Nanobody design against the GRAM domain of a sterol glucosyltransferase

The surface this nanobody covers is made mostly of beta strands and nearby loops, with hydrophobic side chains lying among charged ones. It belongs to the GRAM domain of sterol 3-beta-glucosyltransferase from Glomerella lagenarium. All structures here are computer models, and all effects on binding are predicted from them, not measured.

Target sequence: RFRAHFALPETEKLQATYFGHILRVLPLYGKIYISDKSFCFRSLLPGTRTKLILPLKDIENVDKEKGFRFGYSGLVVVIRGHEEIFFEFGQAEVRDDCAVTLLQ

Starting nanobody: QVQLVESGGGVVQPGRSLRLSCAASGFTLRFYSTGWYRQAPGKQRELVASITGFRISTYYADSVKGRFTISRDNSKNTMYLQMNSLKPEDTAVYYCAKLESKYFPNPENVWGQGTQVTVSS

Co-folded model of the target and the binder:
Amino acid sequence: RFRAHFALPETEKLQATYFGHILRVLPLYGKIYISDKSFCFRSLLPGTRTKLILPLKDIENVDKEKGFRFGYSGLVVVIRGHEEIFFEFGQAEVRDDCAVTLLQ
Amino acid sequence: QVQLVESGGGVVQPGRSLRLSCAASGFTLRFYSTGWYRQAPGKQRELVASITGFRISTYYADSVKGRFTISRDNSKNTMYLQMNSLKPEDTAVYYCAKLESKYFPNPENVWGQGTQVTVSS
């Protein structure tokens, strides 16, 4: 099911999933999937089709930040080539666990 | 709806300065890589400067390093390009852009309409 959402090879093993928001125009609720080779996100908000497929090898680093919304915790995914993608989580513990998983 | 509106272009003599502004609406500049491009007559649009959202890392083309400075005022959701020591070679239409990631389906940069900068004697 994970692989079908993102058209990924059958050899990729799903390691973890997290609920959170991607910050684009507005915070967009969805599900993060981390496999042994990919960081993926798909929106769960009805009527939206946002998907992100990011090879782990392209991630330079992750940084913990305050969220855009009060009380939220942020995670900045830093990509080689001067690109950043920002995620927001309702709980700092979920953000922290996601960051640890990405750095392994 | 996402919009970028450039302003501040004009005609100036070599050695003078201009400050370009890019007012953004419909999205928060802080969360995106954004930048300035320019296109001279008969040439391709080229990246001049860019800035990332959270780490606030900057990039400059070699032709403008030390002369141009990119910055943002997040409270006004506005990006700037300070252009010092202008040369005739800097003559172009300048565009601000919201840079979309290739890691999304159907990535498309969002462009402003451009502001003309002309450097001549």
């Amino acid at each position: 099911r994970f692989r079908a959402h993102f058209a990924l090879p059958e050899t990729e093993k799903l390691q973890a999933t997290y609920f959170g928001h991607i910050l684009r125009v507005l915070p967009l609720y969805g599900k993060i999937y981390i496999s042994d080779k990919s960081f993926c996100f798909r929106s769960l908000l009805p009527g939206t089709r946002t998907k992100l497929i990011l090879p782990l090898k392209d991630i330079e680093n992750v940084d913990k930040e305050k969220g855009f919304r009060f009380g939220y915790s942020g995670l900045v995914v830093v990509i080689r080539g001067h690109e950043e993608i920002f995620f927001e989580f309702g709980q700092a513990e979920v953000r922290d666990d996601c960051a640890v998983t990405l750095l392994q | 709806q996402v919009q970028l509106v450039e302003s501040g272009g004009g005609v100036v003599q070599p050695g003078r300065s201009l400050r370009l502004s890019c007012a953004a609406s419909g999205f928060t500049l802080r969360f995106y890589s954004t930048g300035w491009y320019r296109q001279a007559p008969g040439k391709q649009r080229e990246l001049v400067a860019s800035i990332t959202g959270f780490r606030i890392s900057t990039y400059y083309a070699d032709s403008v390093k030390g002369r141009f400075t990119i910055s943002r005022d997040n409270s006004k959701n506005t990006m700037y390009l300070q252009m010092n020591s202008l040369k005739p070679e800097d003559t172009a239409v300048y565009y601000c852009a919201k840079l979309e990631s290739k890691y999304f389906p159907n990535p498309e940069n969002v462009w402003g309409q451009g502001t003309q900068v002309t450097v001549s004697s």

Residues are numbered sequentially along each chain, not by an antibody scheme. All three binding loops, CDR1, CDR2 and CDR3, reach the target. Each design mutates the working design, meaning the best nanobody so far, and is compared with it.

1. What does Phe27Met + Ser101Tyr do to the starting nanobody? The result is expected to be a slightly weaker binder. Phe27 in CDR1 has no consistent target contact, while Ser101 in CDR3 hydrogen-bonds to target Glu83. The mutant cannot be placed reliably, so its contacts are unknown, and neither mutation can be blamed alone. Both are dropped.

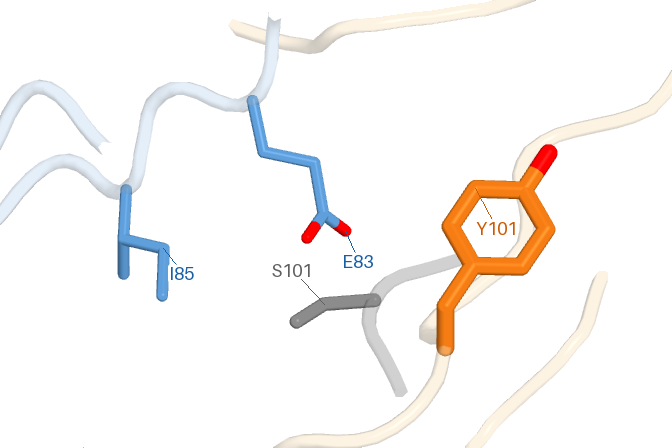
Ser101Tyr is shown with the old side chain in gray, the new one in orange, and target Glu83 and Ile85 in blue. Dashes in these pictures mark polar contacts in a single prediction; only those that persist from model to model count as bonds in the text.

2. How does Ser101Leu fare? It is predicted to be slightly damaging, so serine stays. Leucine has no hydroxyl to offer target Glu83, which may be the cost, though the model is too uncertain to show where it sits.

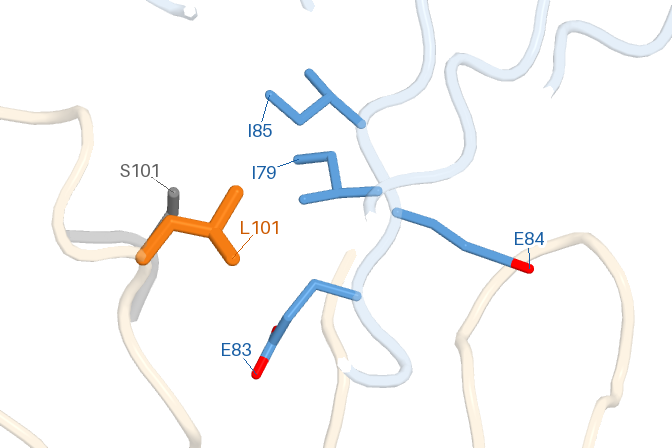
Ser101Leu is shown with target Ile79, Glu83, Glu84 and Ile85.

3. What follows from Phe54Pro in CDR2? This design is expected to be a weaker binder and is set aside. Phe54 rests against target Glu65, Val76 and Phe86, and its backbone hydrogen-bonds to target Glu84. The mutant has no dependable pose, but proline plausibly covers less of this largely hydrophobic patch and constrains the loop.

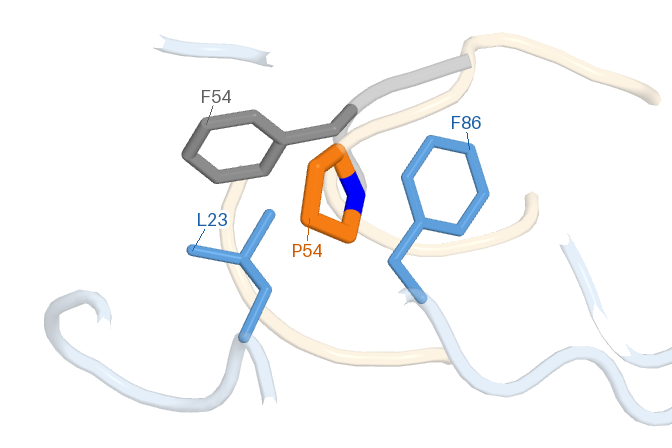
Phe54Pro is shown near target Leu23 and Phe86, with the old binder laid onto the new pose.

4. What happens with Phe31Gly in CDR1? The mutation is predicted to be advantageous and enters the working design. Phe31 lies against target Phe68, whereas glycine only grazes target Leu23 and Phe68. Binder Tyr32, Ser101 and Tyr103 gain packing with target Leu23, Ile85 and Leu52, respectively, although Tyr103 loses its backbone hydrogen bond and packing with target Ile53. Removing the ring may let the loops settle differently.

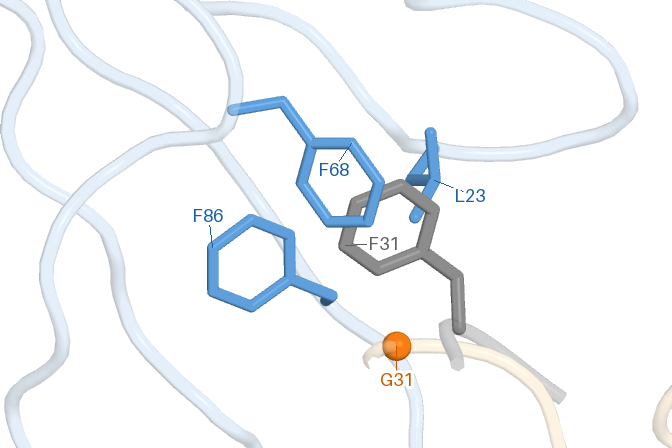
Phe31Gly is shown with target Leu23, Phe68 and Phe86.

5. What is the effect of Ile56Gly in CDR2? This nanobody is expected to be a stronger binder and becomes the working design. Isoleucine makes no lasting target contact, and glycine just brushes target Glu84. Binder Tyr32 loses its hydrogen bonds to the backbone of target Arg24 and Val25. These contacts do not explain the gain; glycine may simply ease the loop's turn.

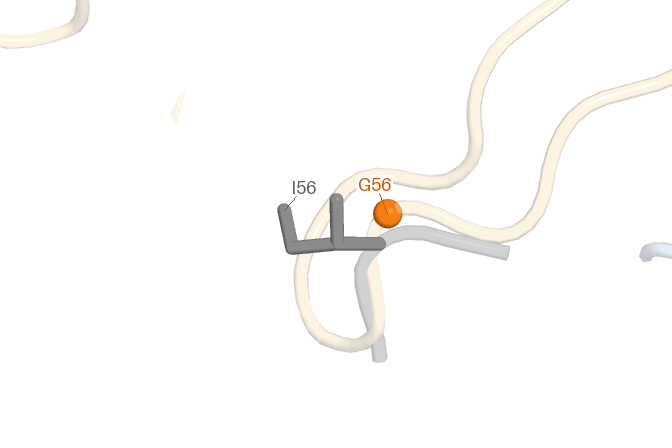
Ile56Gly is shown with no target residue close enough to draw.

6. How does Ser57Tyr in CDR2 compare? It is predicted to be tolerated, with no clear benefit, and is not kept. Serine's hydrogen bond to target His82 gives way to ring packing against target Val78 and His82. Among other shifts, binder Thr52 and Tyr59 lose contact with that histidine and binder Arg55 with that valine, so the ring may merely replace its neighbours' packing.

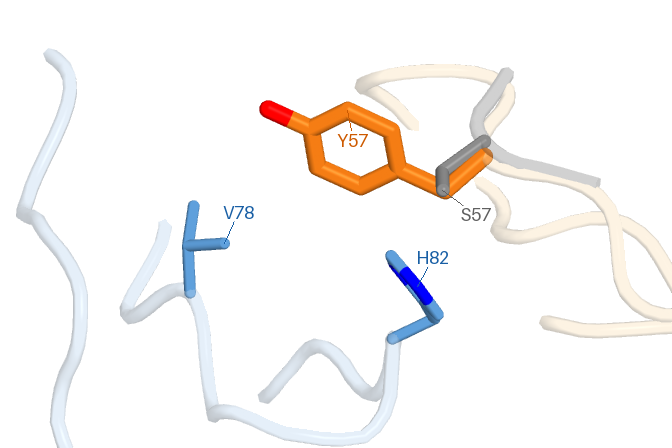
Ser57Tyr is shown with target Val78 and His82.

7. What comes of Tyr32Phe + Pro105Val? The design is expected to be a far stronger binder, and both mutations are carried forward. In CDR1, Tyr32 touches target Leu23 and Phe68, while Phe32 lies along target Leu23, Arg24 and Val25. In CDR3, Pro105 touches target Lys51 and makes a backbone hydrogen bond to target Arg24. Val105 instead pairs backbone to backbone with target Lys51 and packs against it and Ile53. Binder Tyr103 regains its backbone bond to target Ile53, binder Arg55 adds a salt bridge to target Glu60, and binder Lys98 bonds to the backbone of target Arg24. Valine has the backbone NH that proline lacks, which may help CDR3 pair with the target strand, but this design alone cannot divide the credit.

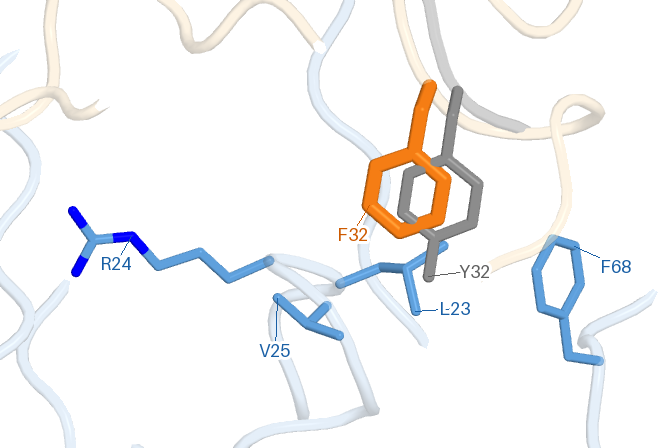
Tyr32Phe is shown with target Leu23, Arg24, Val25 and Phe68.

8. What does Gly26Leu in CDR1 do? It is predicted to be neutral and is left out. Neither residue makes steady contact with the target, and a new contact between binder Lys98 and target Val25 brings no evident benefit.

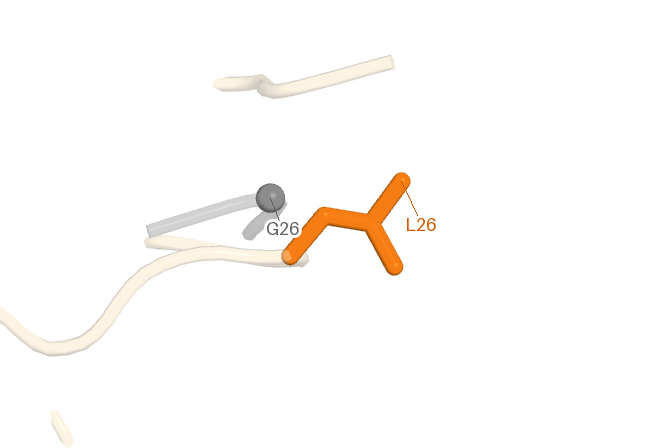
Gly26Leu is shown with no target residue close enough to draw.

9. How does Arg55Ile + Val105Gln fare? The pair is predicted to be tolerated, leaving the working design unchanged. In CDR2, Ile55 gives up arginine's salt bridges to target Glu60 and Asp63 but still touches target Val78 and keeps the backbone bond to target Glu84, against which it also packs. Gln105 retains the backbone pairing with target Lys51 and loses contact with target Ile53. The salt bridges appear dispensable in this combination.

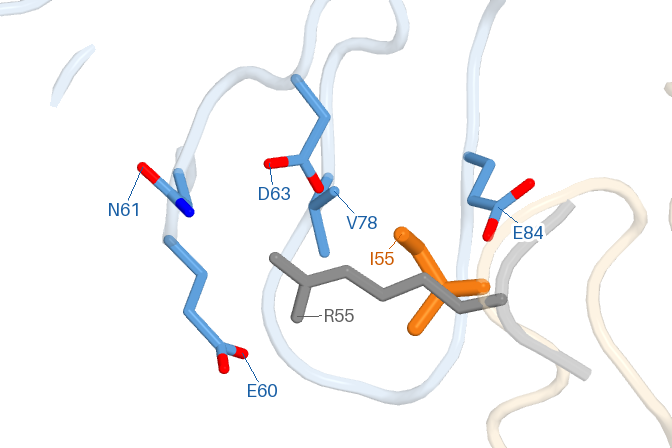
Arg55Ile is shown with target Glu60, Asp63, Val78 and Glu84.

10. What about Val105Gln alone? This is expected to be about as strong a binder, and valine stays. Glutamine again loses the packing with target Ile53 while preserving the backbone bond to target Lys51. That suggests the main-chain pairing matters more than valine's hydrophobic contact.

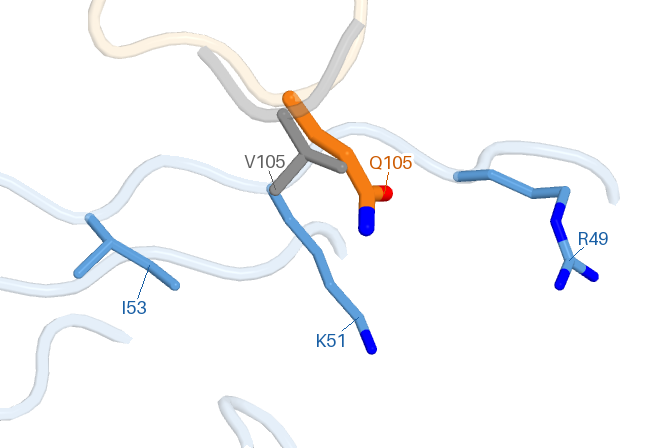
Val105Gln is shown with target Arg49, Lys51 and Ile53.

11. What is the effect of Phe104Tyr in CDR3? The swap is predicted to be tolerated but offers no gain and is not adopted. Either ring sits against target Ile22, Arg24, Thr50 and Leu52, so the site seems to have room for a hydroxyl without making use of it.

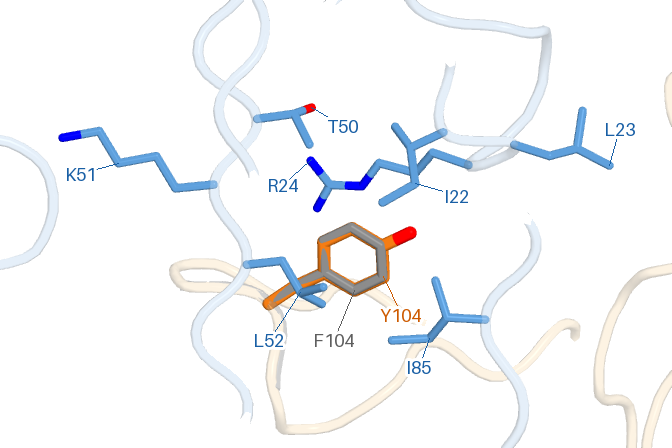
Phe104Tyr is shown with target Ile22, Arg24, Thr50, Leu52 and their neighbours.

12. What happens with Ser33Leu + Thr58Lys? Together they are predicted to be damaging and are discarded. Position 33 in CDR1 and position 58 in CDR2 only skim the target around His82, before and after. Binder Arg55 loses its salt bridge to target Asp63 and gains packing with target Glu84. Since design 9 does without that bridge, the contacts give no clear explanation.

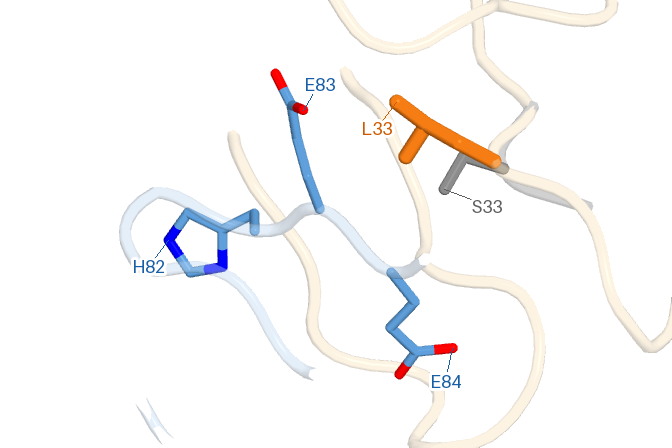
Ser33Leu is shown with target His82, Glu83 and Glu84.

13. How does Phe32Tyr + Ser101Thr compare? It is expected to be a weaker binder, so neither mutation is kept. Tyr32 loses the packing with target Arg24 and hydrogen-bonds to the backbone of target Val25. Thr101, like serine, bonds to target Glu83 and touches target Ile85, while binder Arg55 loses its bridge to target Glu60. These modest changes do not reveal which mutation is responsible.

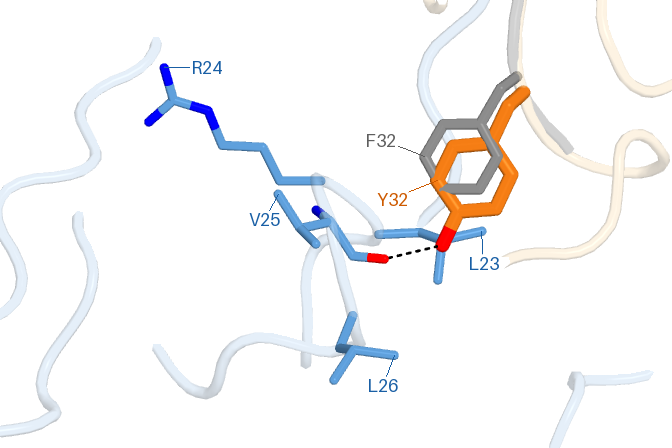
Phe32Tyr is shown with target Leu23, Arg24, Val25 and Leu26.

14. What comes of Phe54Lys + Arg55Val? This CDR2 pair is predicted to be severely damaging and is rejected. Lys54 keeps much of the ring's packing and forms a salt bridge with target Glu65, but no longer reaches target Phe68. Val55 still touches target Val78, without the bridges to target Glu60 and Asp63. Design 9 tolerates losing those bridges, so a charge beside hydrophobic target Val76 and Phe86 is the likelier problem, though neither mutation is tested alone.

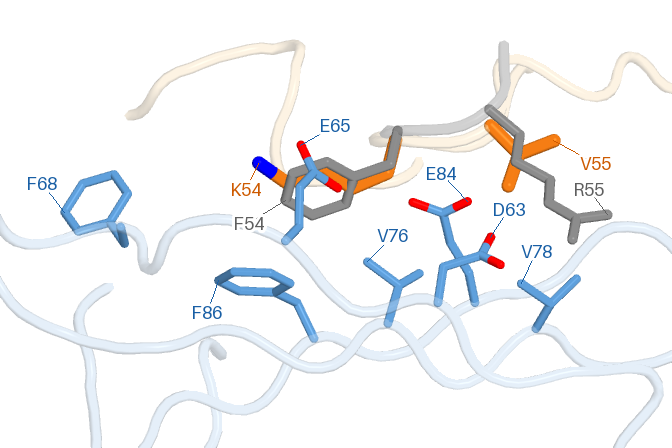
Phe54Lys + Arg55Val is shown with target Asp63, Glu65, Phe68, Val76, Val78, Glu84 and Phe86.

15. What does Phe32Tyr do by itself? It is predicted to be neutral, and phenylalanine remains. Tyrosine stays against target Leu23 and trades packing with target Arg24 and Val25 for a hydrogen bond to that arginine's backbone. With either ring acceptable, Pro105Val appears to supply most of the gain in design 7, and Ser101Thr the loss in design 13.

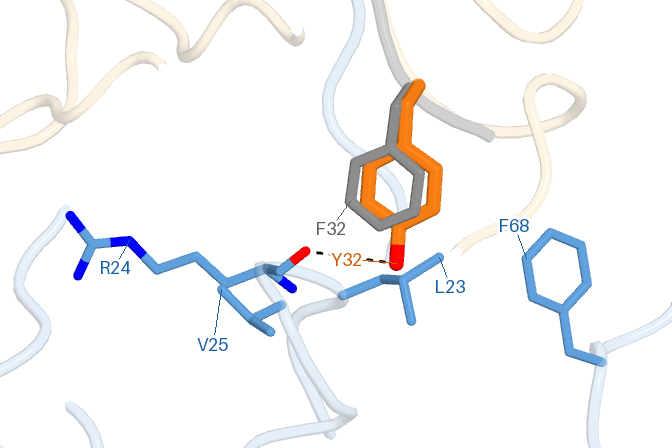
Phe32Tyr is shown with target Leu23, Arg24, Val25 and Phe68.

16. How does Val105Asp fare? The mutant is expected to be a weaker binder and is dropped. Aspartate keeps the backbone bond to target Lys51 and loses contact with target Ile53, just as the tolerated glutamine does, so contacts alone do not explain the difference. It forms no salt bridge with that lysine and may pay a price for partly shielding its charge from water.

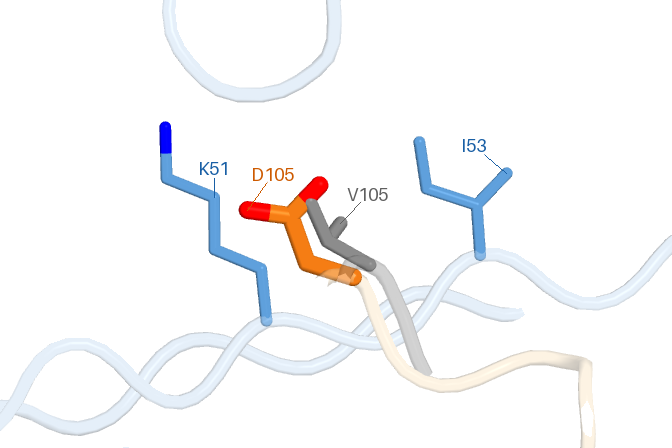
Val105Asp is shown with target Lys51 and Ile53.

17. What follows from Glu100Trp + Phe104Thr in CDR3? The combination is predicted to be highly damaging and is not retained. Glu100 forms a salt bridge with target Arg24, and Phe104 covers target Ile22, Arg24, Thr50 and Leu52. No trustworthy pose emerges for the mutant. Losing the charge, losing the ring or adding tryptophan's bulk could each contribute.

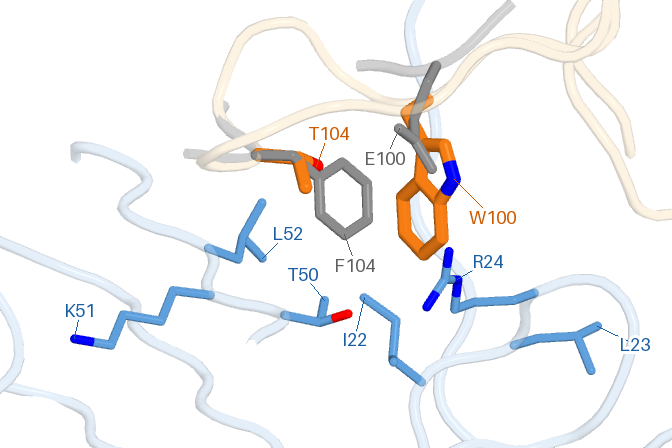
Glu100Trp + Phe104Thr is shown with target Ile22, Arg24, Thr50, Leu52 and their neighbours.

18. What is the effect of Ser101Asp? This design is expected to be a far weaker binder, so serine is retained. Serine hydrogen-bonds to target Glu83 and touches target Ile85. Aspartate bonds to that glutamate through its backbone but brings a negative charge close to it, making repulsion a likely cause. Binder Arg30 also loses its salt bridge to target Glu65, and binder Gly53 its backbone bond to target Glu84, although binder Arg55 gains a bridge to the latter.

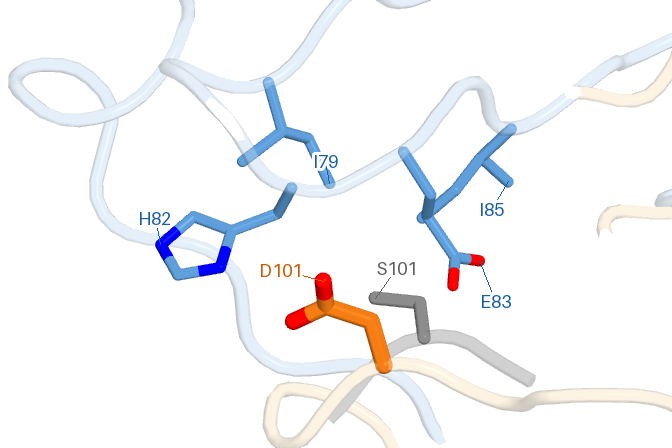
Ser101Asp is shown with target Ile79, His82, Glu83 and Ile85.

The best overall is design 7, carrying Phe31Gly + Tyr32Phe + Ile56Gly + Pro105Val. It is expected to be a far stronger binder than the starting nanobody, and its interface is modelled with confidence.

Final nanobody: QVQLVESGGGVVQPGRSLRLSCAASGFTLRGFSTGWYRQAPGKQRELVASITGFRGSTYYADSVKGRFTISRDNSKNTMYLQMNSLKPEDTAVYYCAKLESKYFVNPENVWGQGTQVTVSS

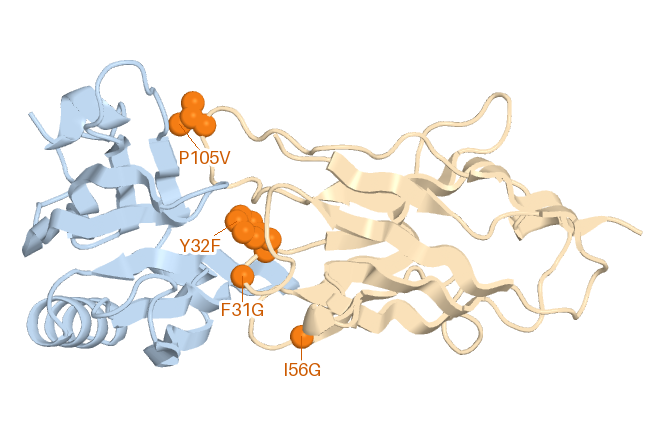
The whole final complex is shown with the target in pale blue, the binder in pale orange and the side chains that differ from the start as orange spheres.

Against this target, the predictions favor a CDR3 that pairs its backbone with target Lys51 and Ile53 through binder positions 105 and 103. Valine or glutamine suits 105 better than proline or aspartate. Alongside it, the favored binder keeps Tyr103 bonded to target Asp58, phenylalanine or tyrosine at 104, and Glu100 opposite target Arg24. Small, neutral serine is the preferred residue tried at 101, where a negative charge facing target Glu83 is especially to be avoided.

In CDR2, the predictions favor Phe54 over the patch around target Val76 and Phe86, with the loop's backbone bonded to target Glu84. Proline at 54 is disfavored, as is lysine there combined with valine at 55, although the salt bridges of binder Arg55 appear replaceable. Glycine is favored over the original bulky side chains at binder positions 31 and 56, and either phenylalanine or tyrosine serves at 32 against target Leu23.